User: The target is a wheat-tribe (Triticeae) RNase H type-1 domain-containing protein, or one domain of it: GSAAAVCRDDAGNYLGSSSLVIEGQTDPATLEAIACREALALAEDLLLHDFIISSDCKQVVEDINRGNQGRYGSVITEIRLRLLNFDCNFIFEGRATNGEAHSLAKHSLSLGLGRHTWLLSSHDPNCIPLHMDY

The starting minibinder is: MATIRLRKIDDEIFSKISAEVIQKRYGEGAKSYRLKDGSIKLIKKDGDRTVIAIISKEQLKKKSKKKRSKLSRILVKNGFLKESYLEAQ

Co-folded model of the target and the binder:
């Protein structure tokens, strides 16, 4: 399976993206928690301190904010420890608002196992859509 | 999936973030390449991954008329851009 995160400023300018392709991962909720962990790693790569992370998985957002562990509890624990280094809010938003990250995750399956990171700009429009098609 | 958004909008925020990223992540062990469109590509291995950063030609040009941006100074300082190239802009 795959998980992805995309970073833009409030004006819509692209700052970076990251995806992680994992062999054999099938649990969607765990992939959504991993995507939030990827977002924090991307924020670290970009040296950000003050930002918002939106996820399209309501359960993961609630578990992060409340400290609930569930079946992906080790991922939640890791996220919460990393959050101590940031001024960050996690919010829930529907999948349409995360369309770029979903497109990146799908495309990343063809790139191979591991983490794929693009900072500042990208020359691959399939990984970072230049236009949103709603 | 996840999206990161910044709370502030400012043209200088991109230049400031990119300069800090380049200085702290790419100042040691990075290779730089000039692309045909005028962009600069930086490549660094970070453990098992290769991290790629691209600075567009447009981002390099923003403050060449009056004052060099922090991004341009950091690129010259680290040997990724020649000072003469900035003067030709």
């Amino acid at each position: 399976g795959s998980a992805a995160a995309v970073c833009r400023d409030d004006a819509g300018n692209y700052l970076g993206s990251s995806s992680l392709v994992i062999e054999g991962q099938t649990d969607p909720a765990t992939l959504e928690a991993i995507a939030c962990r990827e977002a924090l790693a991307l924020a670290e790569d970009l040296l950000l301190h003050d930002f918002i992370i939106s996820s399209d998985c309501k359960q993961v957002v609630e578990d992060i904010n409340r400290g609930n562990q569930g079946r992906y509890g080790s991922v939640i624990t890791e996220i919460r420890l990393r959050l101590l280094n940031f001024d960050c809010n996690f919010i829930f938003e529907g999948r349409a608002t995360n369309g770029e990250a979903h497109s990146l995750a799908k495309h990343s399956l063809s790139l191979g196992l591991g983490r794929h990171t693009w900072l500042l700009s990208s020359h691959d429009p399939n990984c970072i859509p230049l236009h949103m098609d709603y | 999936m996840a999206t990161i958004r910044l709370r502030k909008i400012d043209d200088e925020i991109f230049s400031k973030i990119s300069a800090e990223v380049i200085q702290k992540r790419y100042g040691e062990g990075a290779k730089s390449y000039r692309l045909k469109d005028g962009s600069i590509k930086l490549i660094k291995k970070d453990g098992d991954r290769t991290v790629i950063a691209i600075i567009s030609k447009e981002q390099l040009k923003k403050k060449s008329k009056k004052k060099r941006s922090k991004l341009s100074r950091i690129l010259v300082k680290n040997g990724f851009l020649k000072e003469s190239y900035l003067e030709a802009q």

Where does it sit?

Expert: Its first strand lies between target strands around Val6 and Ser54, beside the helix carrying Ala39. Another binder strand pairs with the target near Leu119. All structures and binding effects here are computed predictions, not laboratory measurements. Each mutant is compared with the baseline, the best design so far.

User: What happens with alanine 2 to glutamate and alanine 53 to arginine?

Expert: Binder Ala2 pairs with target Ala4 and Val6 and rests on Ala35; binder Ala53 grazes Leu119 and Leu120. The mutant is predicted to bind far more weakly, with no reliable pose. Either long, charged side chain may suit its nonpolar surroundings poorly.

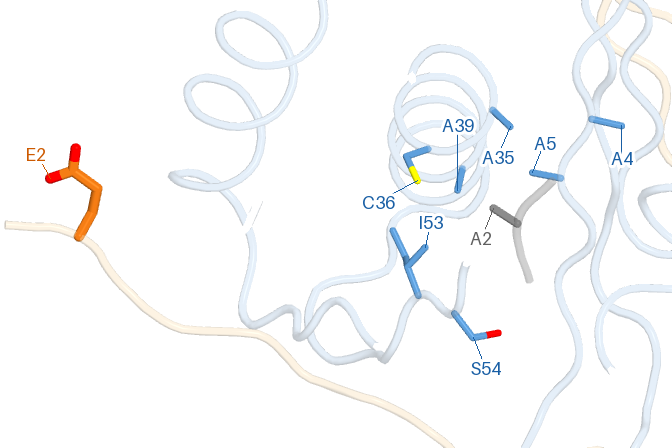
Alanine 2 to glutamate on the baseline pose near target Ala35 and Cys36, with the old side chain gray, the new orange and the target blue. Dashes in these pictures mark polar contacts in a single prediction; the text counts only contacts that most of the models share.

User: And isoleucine 9 to aspartate with tyrosine 26 to tryptophan?

Expert: Binder Ile9 touches target Asp10 and Ala11, while Tyr26 meets target Leu119. Predicted binding is about the same, so the baseline stays. The aspartate sits near Asp10's like charge and the tryptophan only brushes Leu119, suggesting neither original contact is crucial.

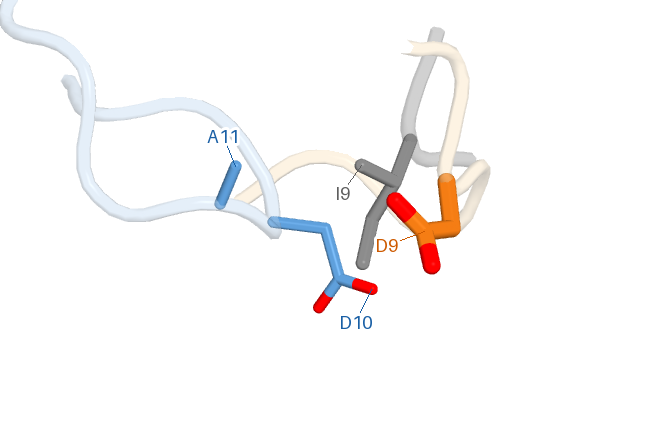
Isoleucine 9 to aspartate, beside target Asp10 and Ala11.

User: How about threonine 3 to glutamine and isoleucine 52 to alanine?

Expert: Binder Thr3 pairs with target Ser54 and hydrogen-bonds to Asn98; binder Ile52 pairs with Leu119. This mutant is predicted to bind more weakly, and its placement is uncertain. Both mutations remove beta-branched residues, which favor strands, so backbone pairing may suffer.

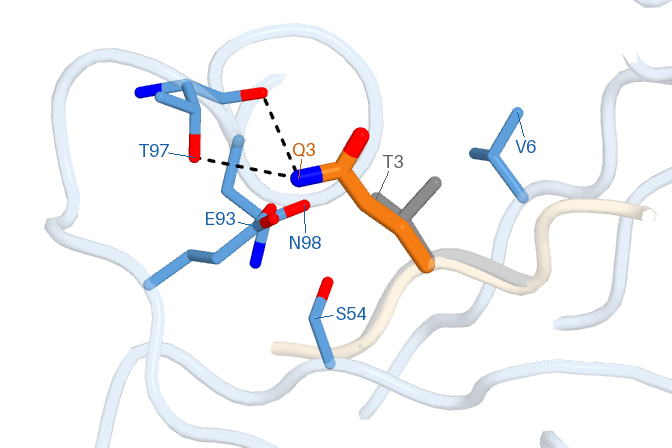
Threonine 3 to glutamine, near target Ser54 and Asn98.

User: What about arginine 25 to tyrosine with leucine 35 to lysine?

Expert: Binder Arg25 forms a salt bridge with target Asp45, and Leu35 has no stable target contact. Binding is predicted to change little. The tyrosine hydrogen-bonds to Asp45's backbone and touches Leu119, perhaps offsetting the lost bridge. The baseline stands.

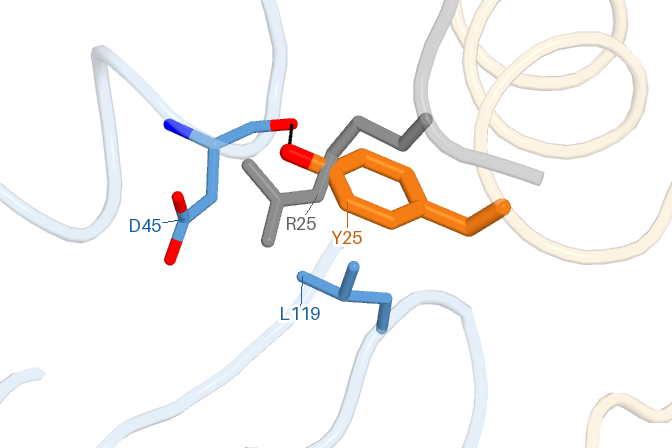
Arginine 25 to tyrosine, with target Asp45 and Leu119.

User: Suppose we change arginine 7 to histidine and lysine 16 to histidine?

Expert: Binder Arg7 bridges to target Asp50, lies against Phe51 and Ile52, and hydrogen-bonds to Asn89 and nearby backbone. Binder Lys16 makes no lasting contact. The mutant is predicted to bind far more tightly and becomes the baseline. His7 merely skims target Asp9 and Asp10, but binder Leu6 and Lys8 gain backbone hydrogen bonds to Asp10. That extended pairing may help, though neither mutation can be credited alone.

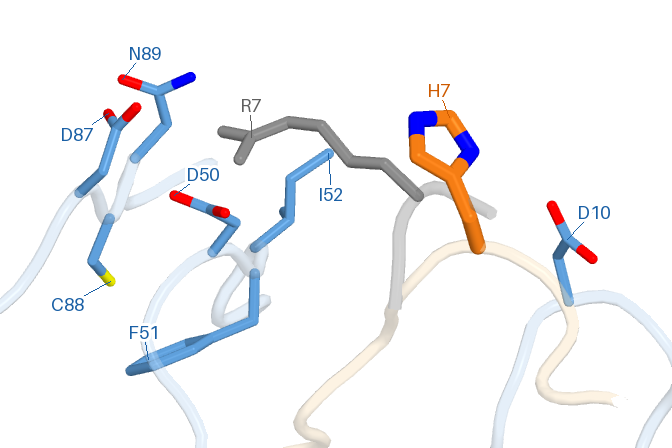
Arginine 7 to histidine, among target Asp10, Asp50 and Asp87.

User: What of valine 21 to threonine and alanine 53 to isoleucine?

Expert: Binder Val21 rests on target Leu46 and Leu47, and Ala53 lightly touches Leu119 and Leu120. Predicted binding holds roughly level, leaving the baseline in place. Thr21 loses its contacts while Ile53 settles against Leu119 and Leu120, so the effects may cancel.

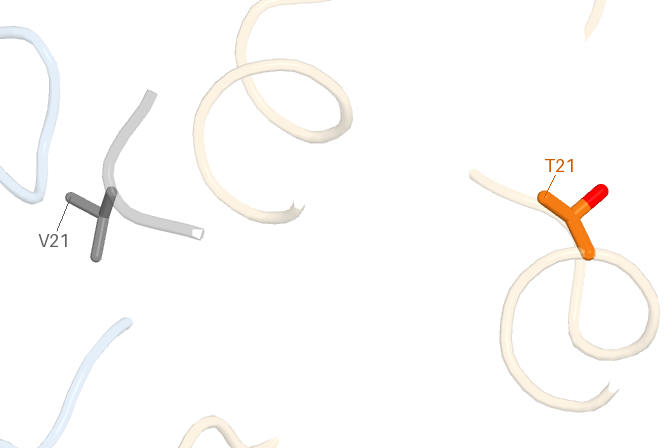
Valine 21 to threonine, with the baseline binder laid onto the mutant pose.

User: Take methionine 1 to alanine, serine 18 to isoleucine and isoleucine 22 to valine.

Expert: Binder Met1 nestles among target Ala3, Ala4, Ala101, His102 and Ala105; Ser18 and Ile22 lie by target Leu120. The mutant is predicted to bind much more weakly. Ala1 keeps Ala101 and His102 but loses the other packing, plus backbone bonds to Asp56 and Asn98. Ile18 still meets Leu120, while Val22 does not. An underfilled pocket at position 1 is a plausible cause.

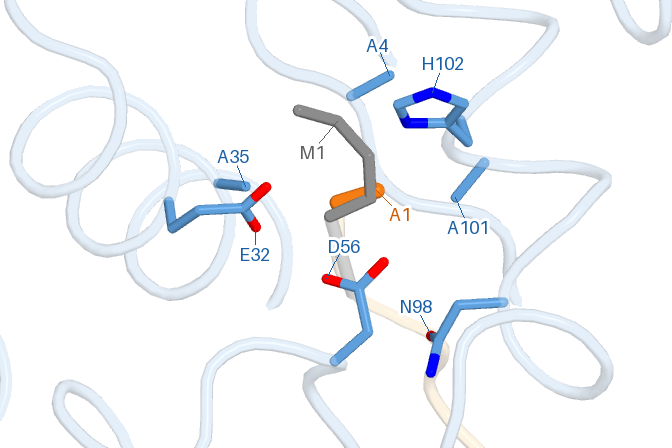
Methionine 1 to alanine, near target Ala4, Ala101 and His102.

User: And phenylalanine 14 to glutamate with alanine 53 to serine?

Expert: Binder Phe14 leans on target Leu120, which Ala53 also grazes. This pair is predicted to bind far more weakly, and no dependable pose emerges. Both mutations put polar groups by a greasy patch, probably a poor match.

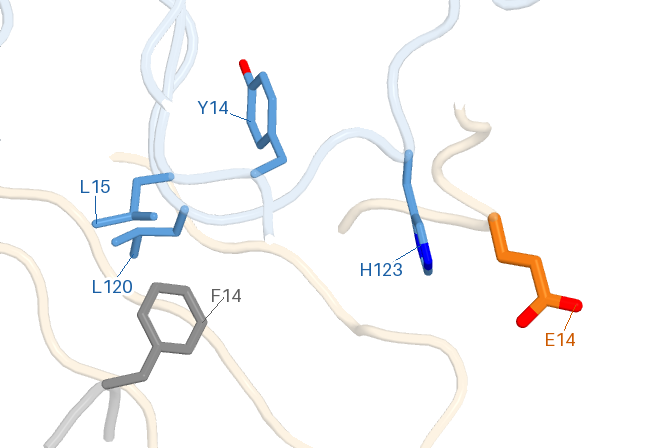
Phenylalanine 14 to glutamate on the baseline pose, near target Leu15 and Leu120.

User: How do arginine 5 to tyrosine, valine 21 to phenylalanine and threonine 50 to alanine fare?

Expert: Binder Arg5 pairs with target Ile52 and bridges to Glu93. Val21 touches target Leu46 and Leu47, and Thr50 pairs with target Arg115 and Thr117. Together they are predicted to bind much more weakly. Ala50 keeps its pairing, but Tyr5 and Phe21 lose their contacts. Since Val21's contacts were lost earlier at little cost, the disrupted first strand is the likelier cause.

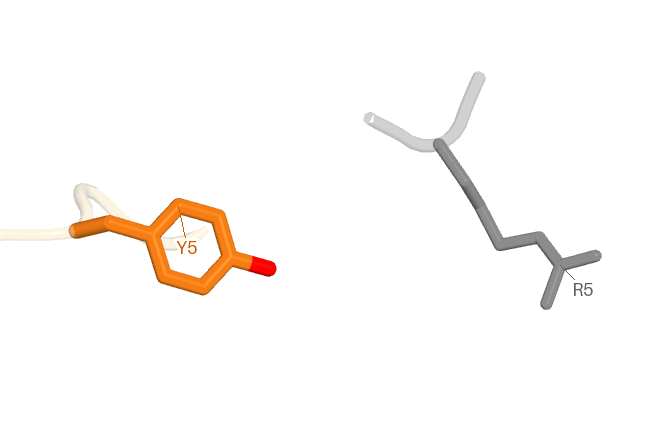
Arginine 5 to tyrosine, with the baseline binder laid onto the mutant pose.

User: What about isoleucine 4 to valine with arginine 49 to tyrosine?

Expert: Binder Ile4 fills a pocket of target Cys7, Ala39, Leu42, Ala43 and Phe51. Binder Arg49 bridges to Asp45 and lies against Arg115. The mutant is predicted to bind more weakly. The shorter valine misses Leu42 and Ala43, and the neutral tyrosine loses the salt bridge; either could matter.

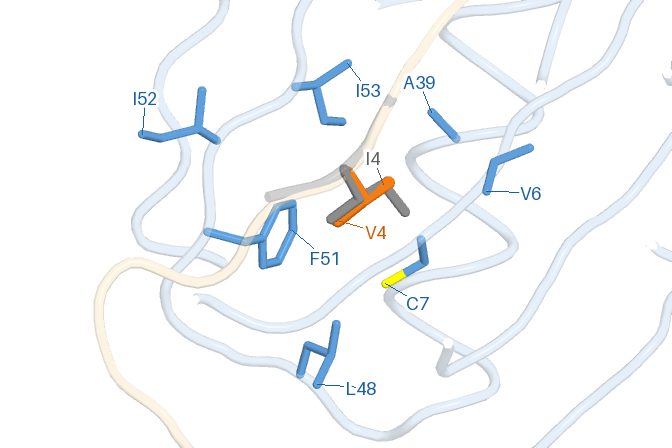
Isoleucine 4 to valine, among target Cys7, Ala39 and Phe51.

User: Consider histidine 7 to arginine, glutamate 12 to aspartate and alanine 88 to glutamate.

Expert: Binder His7 skims target Asp9 and Asp10; the other two have no stable target contact. This mutant is predicted to bind more tightly, and all three mutations enter the baseline. Arg7 bridges to target Asp50 and Asp87 and regains Phe51, Ile52 and Asn89. Its charge suits that acidic spot, but the earlier large gain came as it was removed, so the accompanying mutations, including His16, may matter in ways contacts don't reveal.

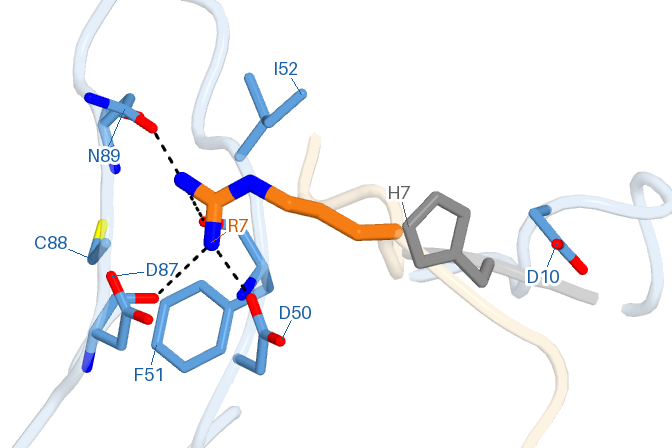
Histidine 7 to arginine, near target Asp50, Asp87 and Asn89.

User: What follows from isoleucine 4 to aspartate, threonine 50 to histidine and valine 51 to histidine?

Expert: Binder Ile4 occupies its nonpolar pocket, Thr50 pairs with target Arg115 and Thr117, and Val51 covers target Thr117 and Leu119. The design is predicted to bind more weakly. The pose shifts, moving binder Asp4 near target Glu32's like charge. His50 stays paired, but His51 loses Leu119. The pocket probably disfavors a buried charge.

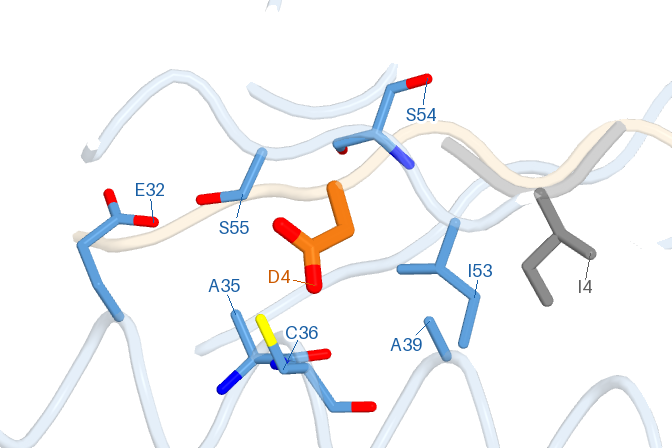
Isoleucine 4 to aspartate near target Glu32 and Cys36, with the baseline binder laid onto the mutant pose.

User: And arginine 49 to alanine with arginine 73 to glutamate?

Expert: Binder Arg49 bridges to target Asp45, and Arg73 brushes target Leu47. The pair is predicted to bind far more weakly. The bridge disappears, and binder Glu73 and Lys70 both lose Leu47. Removing positive charge near the target's Glu44 and Asp45 likely hurts.

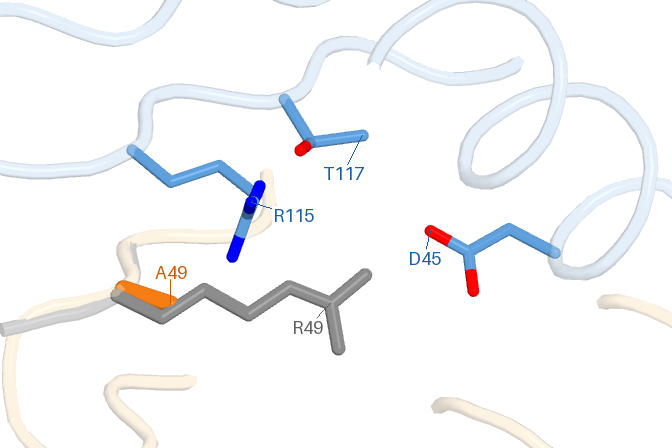
Arginine 49 to alanine, with target Asp45, Arg115 and Thr117.

User: How about methionine 1 to tryptophan, arginine 49 to tryptophan and lysine 77 to glutamine?

Expert: Binder Met1 sits in its pocket, Arg49 bridges to target Asp45, and Lys77 touches target Glu44, Asp45 and Leu47. With no trustworthy pose, this mutant is predicted to bind much more weakly. Tryptophan may crowd the pocket, and the acidic patch again loses positive partners.

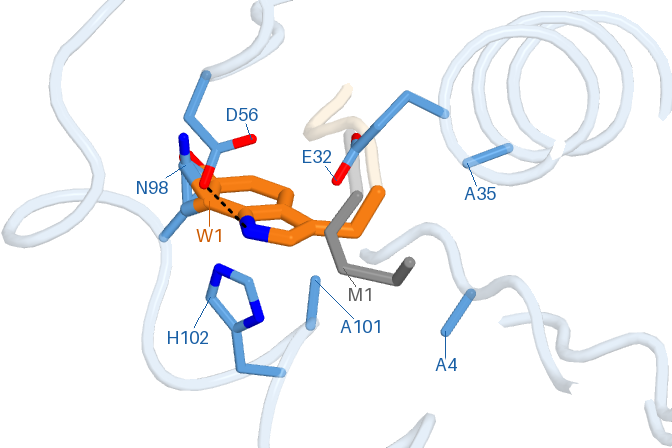
Methionine 1 to tryptophan, near target Ala4, Ala101 and His102.

User: What about arginine 5 to tryptophan, arginine 7 to glutamine and isoleucine 52 to glycine?

Expert: Binder Arg5 pairs with target Ile52 and bridges to Glu93, while Arg7 bridges to Asp50 and Asp87. The binder's Ile52 pairs with target Thr117 and Leu119 and touches Trp118. The mutant is predicted to bind far more weakly and cannot be placed reliably. A bulky ring in one strand and flexible glycine in the other may undermine both pairings.

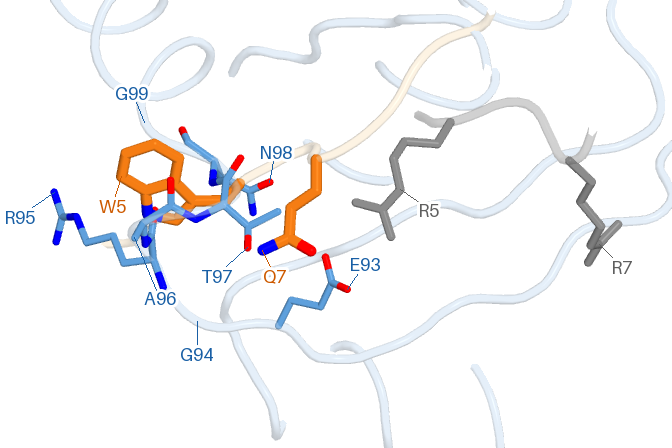
Arginine 7 to glutamine and arginine 5 to tryptophan on the baseline pose, with target Glu93 and Asn98.

User: Suppose we make isoleucine 9 to proline and tyrosine 26 to proline?

Expert: Binder Ile9 now only grazes target Asp10 and Ala11, and Tyr26 has no lasting contact. The mutant is predicted to bind more tightly, making it the baseline. Pro9 rests on Asp10 and Pro26 stays clear of the target. Contacts explain little here; the prolines may stiffen their loops in a useful shape.

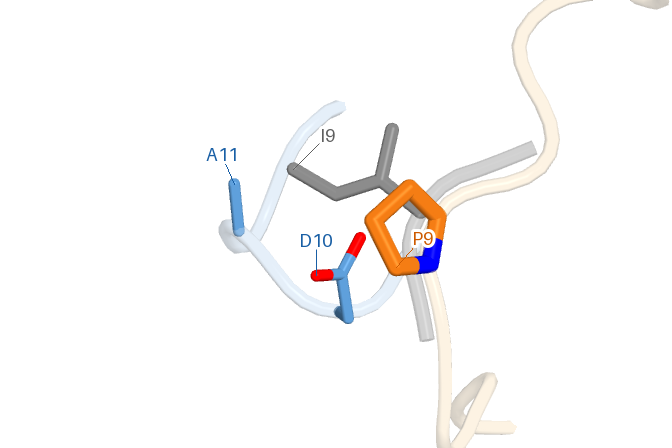
Isoleucine 9 to proline, beside target Asp10 and Ala11.

User: And arginine 34 to leucine with glutamate 58 to lysine?

Expert: Neither binder residue has a stable target contact. Predicted binding is essentially unchanged, and the baseline remains. The replacements also stay off the interface, which probably explains the tolerance.

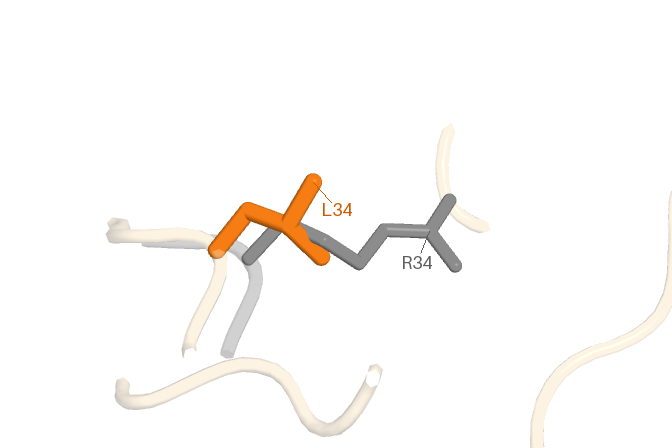
Arginine 34 to leucine, with no target residue close enough to draw.

User: What of arginine 7 to proline and isoleucine 52 to leucine?

Expert: Binder Arg7 bridges to target Asp50 and Asp87, and binder Ile52 pairs with Thr117 and Leu119 beside Trp118. The mutant is predicted to bind about as tightly, so the baseline holds. Leu52 keeps those contacts and adds target Asp124. Pro7 gives up the bridges, again suggesting they are dispensable.

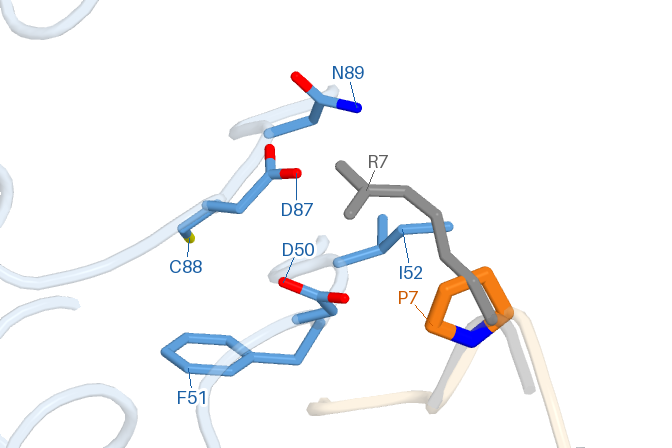
Arginine 7 to proline, near target Asp50, Phe51 and Asp87.

User: How do alanine 2 to phenylalanine, aspartate 10 to methionine and valine 51 to leucine fare?

Expert: Binder Ala2 rests on target Ala35, Asp10 grazes target Leu48, and Val51 covers target Thr117 and Leu119. This combination is predicted to bind more weakly. Phe2 reaches target Cys36, Ala39, Ile53 and Phe90, Met10 meets Leu15 and Leu48, and Leu51 keeps valine's contacts. However, binder Ile4 loses Leu42, so the ring may be nudging the strand out of place.

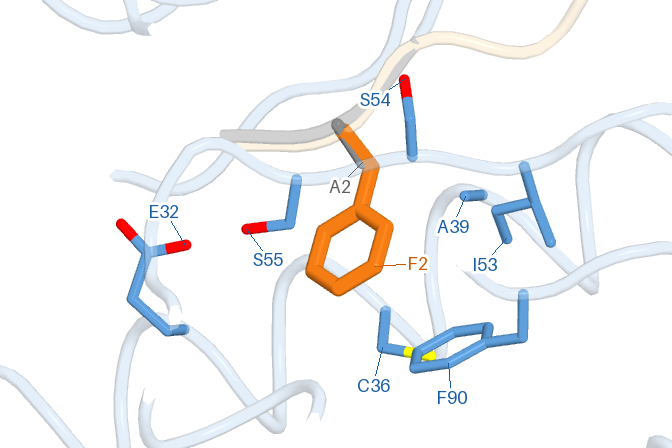
Alanine 2 to phenylalanine, among target Cys36, Ile53 and Phe90.

User: Which design is best overall?

Expert: The baseline with both prolines is predicted to bind far more tightly than the start, with a confidently modelled interface. It carries isoleucine 9 to proline, glutamate 12 to aspartate, lysine 16 to histidine, tyrosine 26 to proline and alanine 88 to glutamate: MATIRLRKPDDDIFSHISAEVIQKRPGEGAKSYRLKDGSIKLIKKDGDRTVIAIISKEQLKKKSKKKRSKLSRILVKNGFLKESYLEEQ

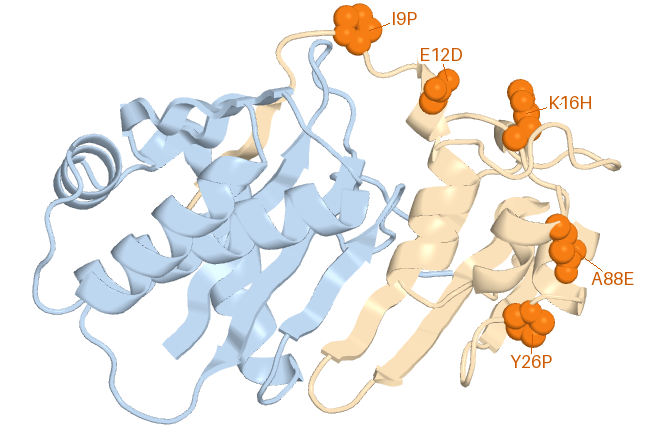
The final complex, with the target pale blue, the binder pale orange and side chains that differ from the start as orange spheres.

User: So what does this target want from a binder?

Expert: The predictions favor two paired binder strands, around positions 2 to 6 and 50 to 54. Because mutations came in groups, individual preferences are inferences.

On the first strand, they favor flexible, nonpolar Met1, small Ala2, Thr3, pocket-filling Ile4 and Arg5 rather than an aromatic. On the other, they favor Val51 and isoleucine or leucine at 52. Binder Arg49 and Lys77 suit the target's acidic Glu44 and Asp45, while nonpolar residues at binder positions 14 and 53 suit its leucines. Position 7 is permissive, and prolines fit loop positions 9 and 26.

The predictions argue against burying charge, shrinking or overfilling the pocket residues, putting glycine in a paired strand, and removing positive charge near target Asp45.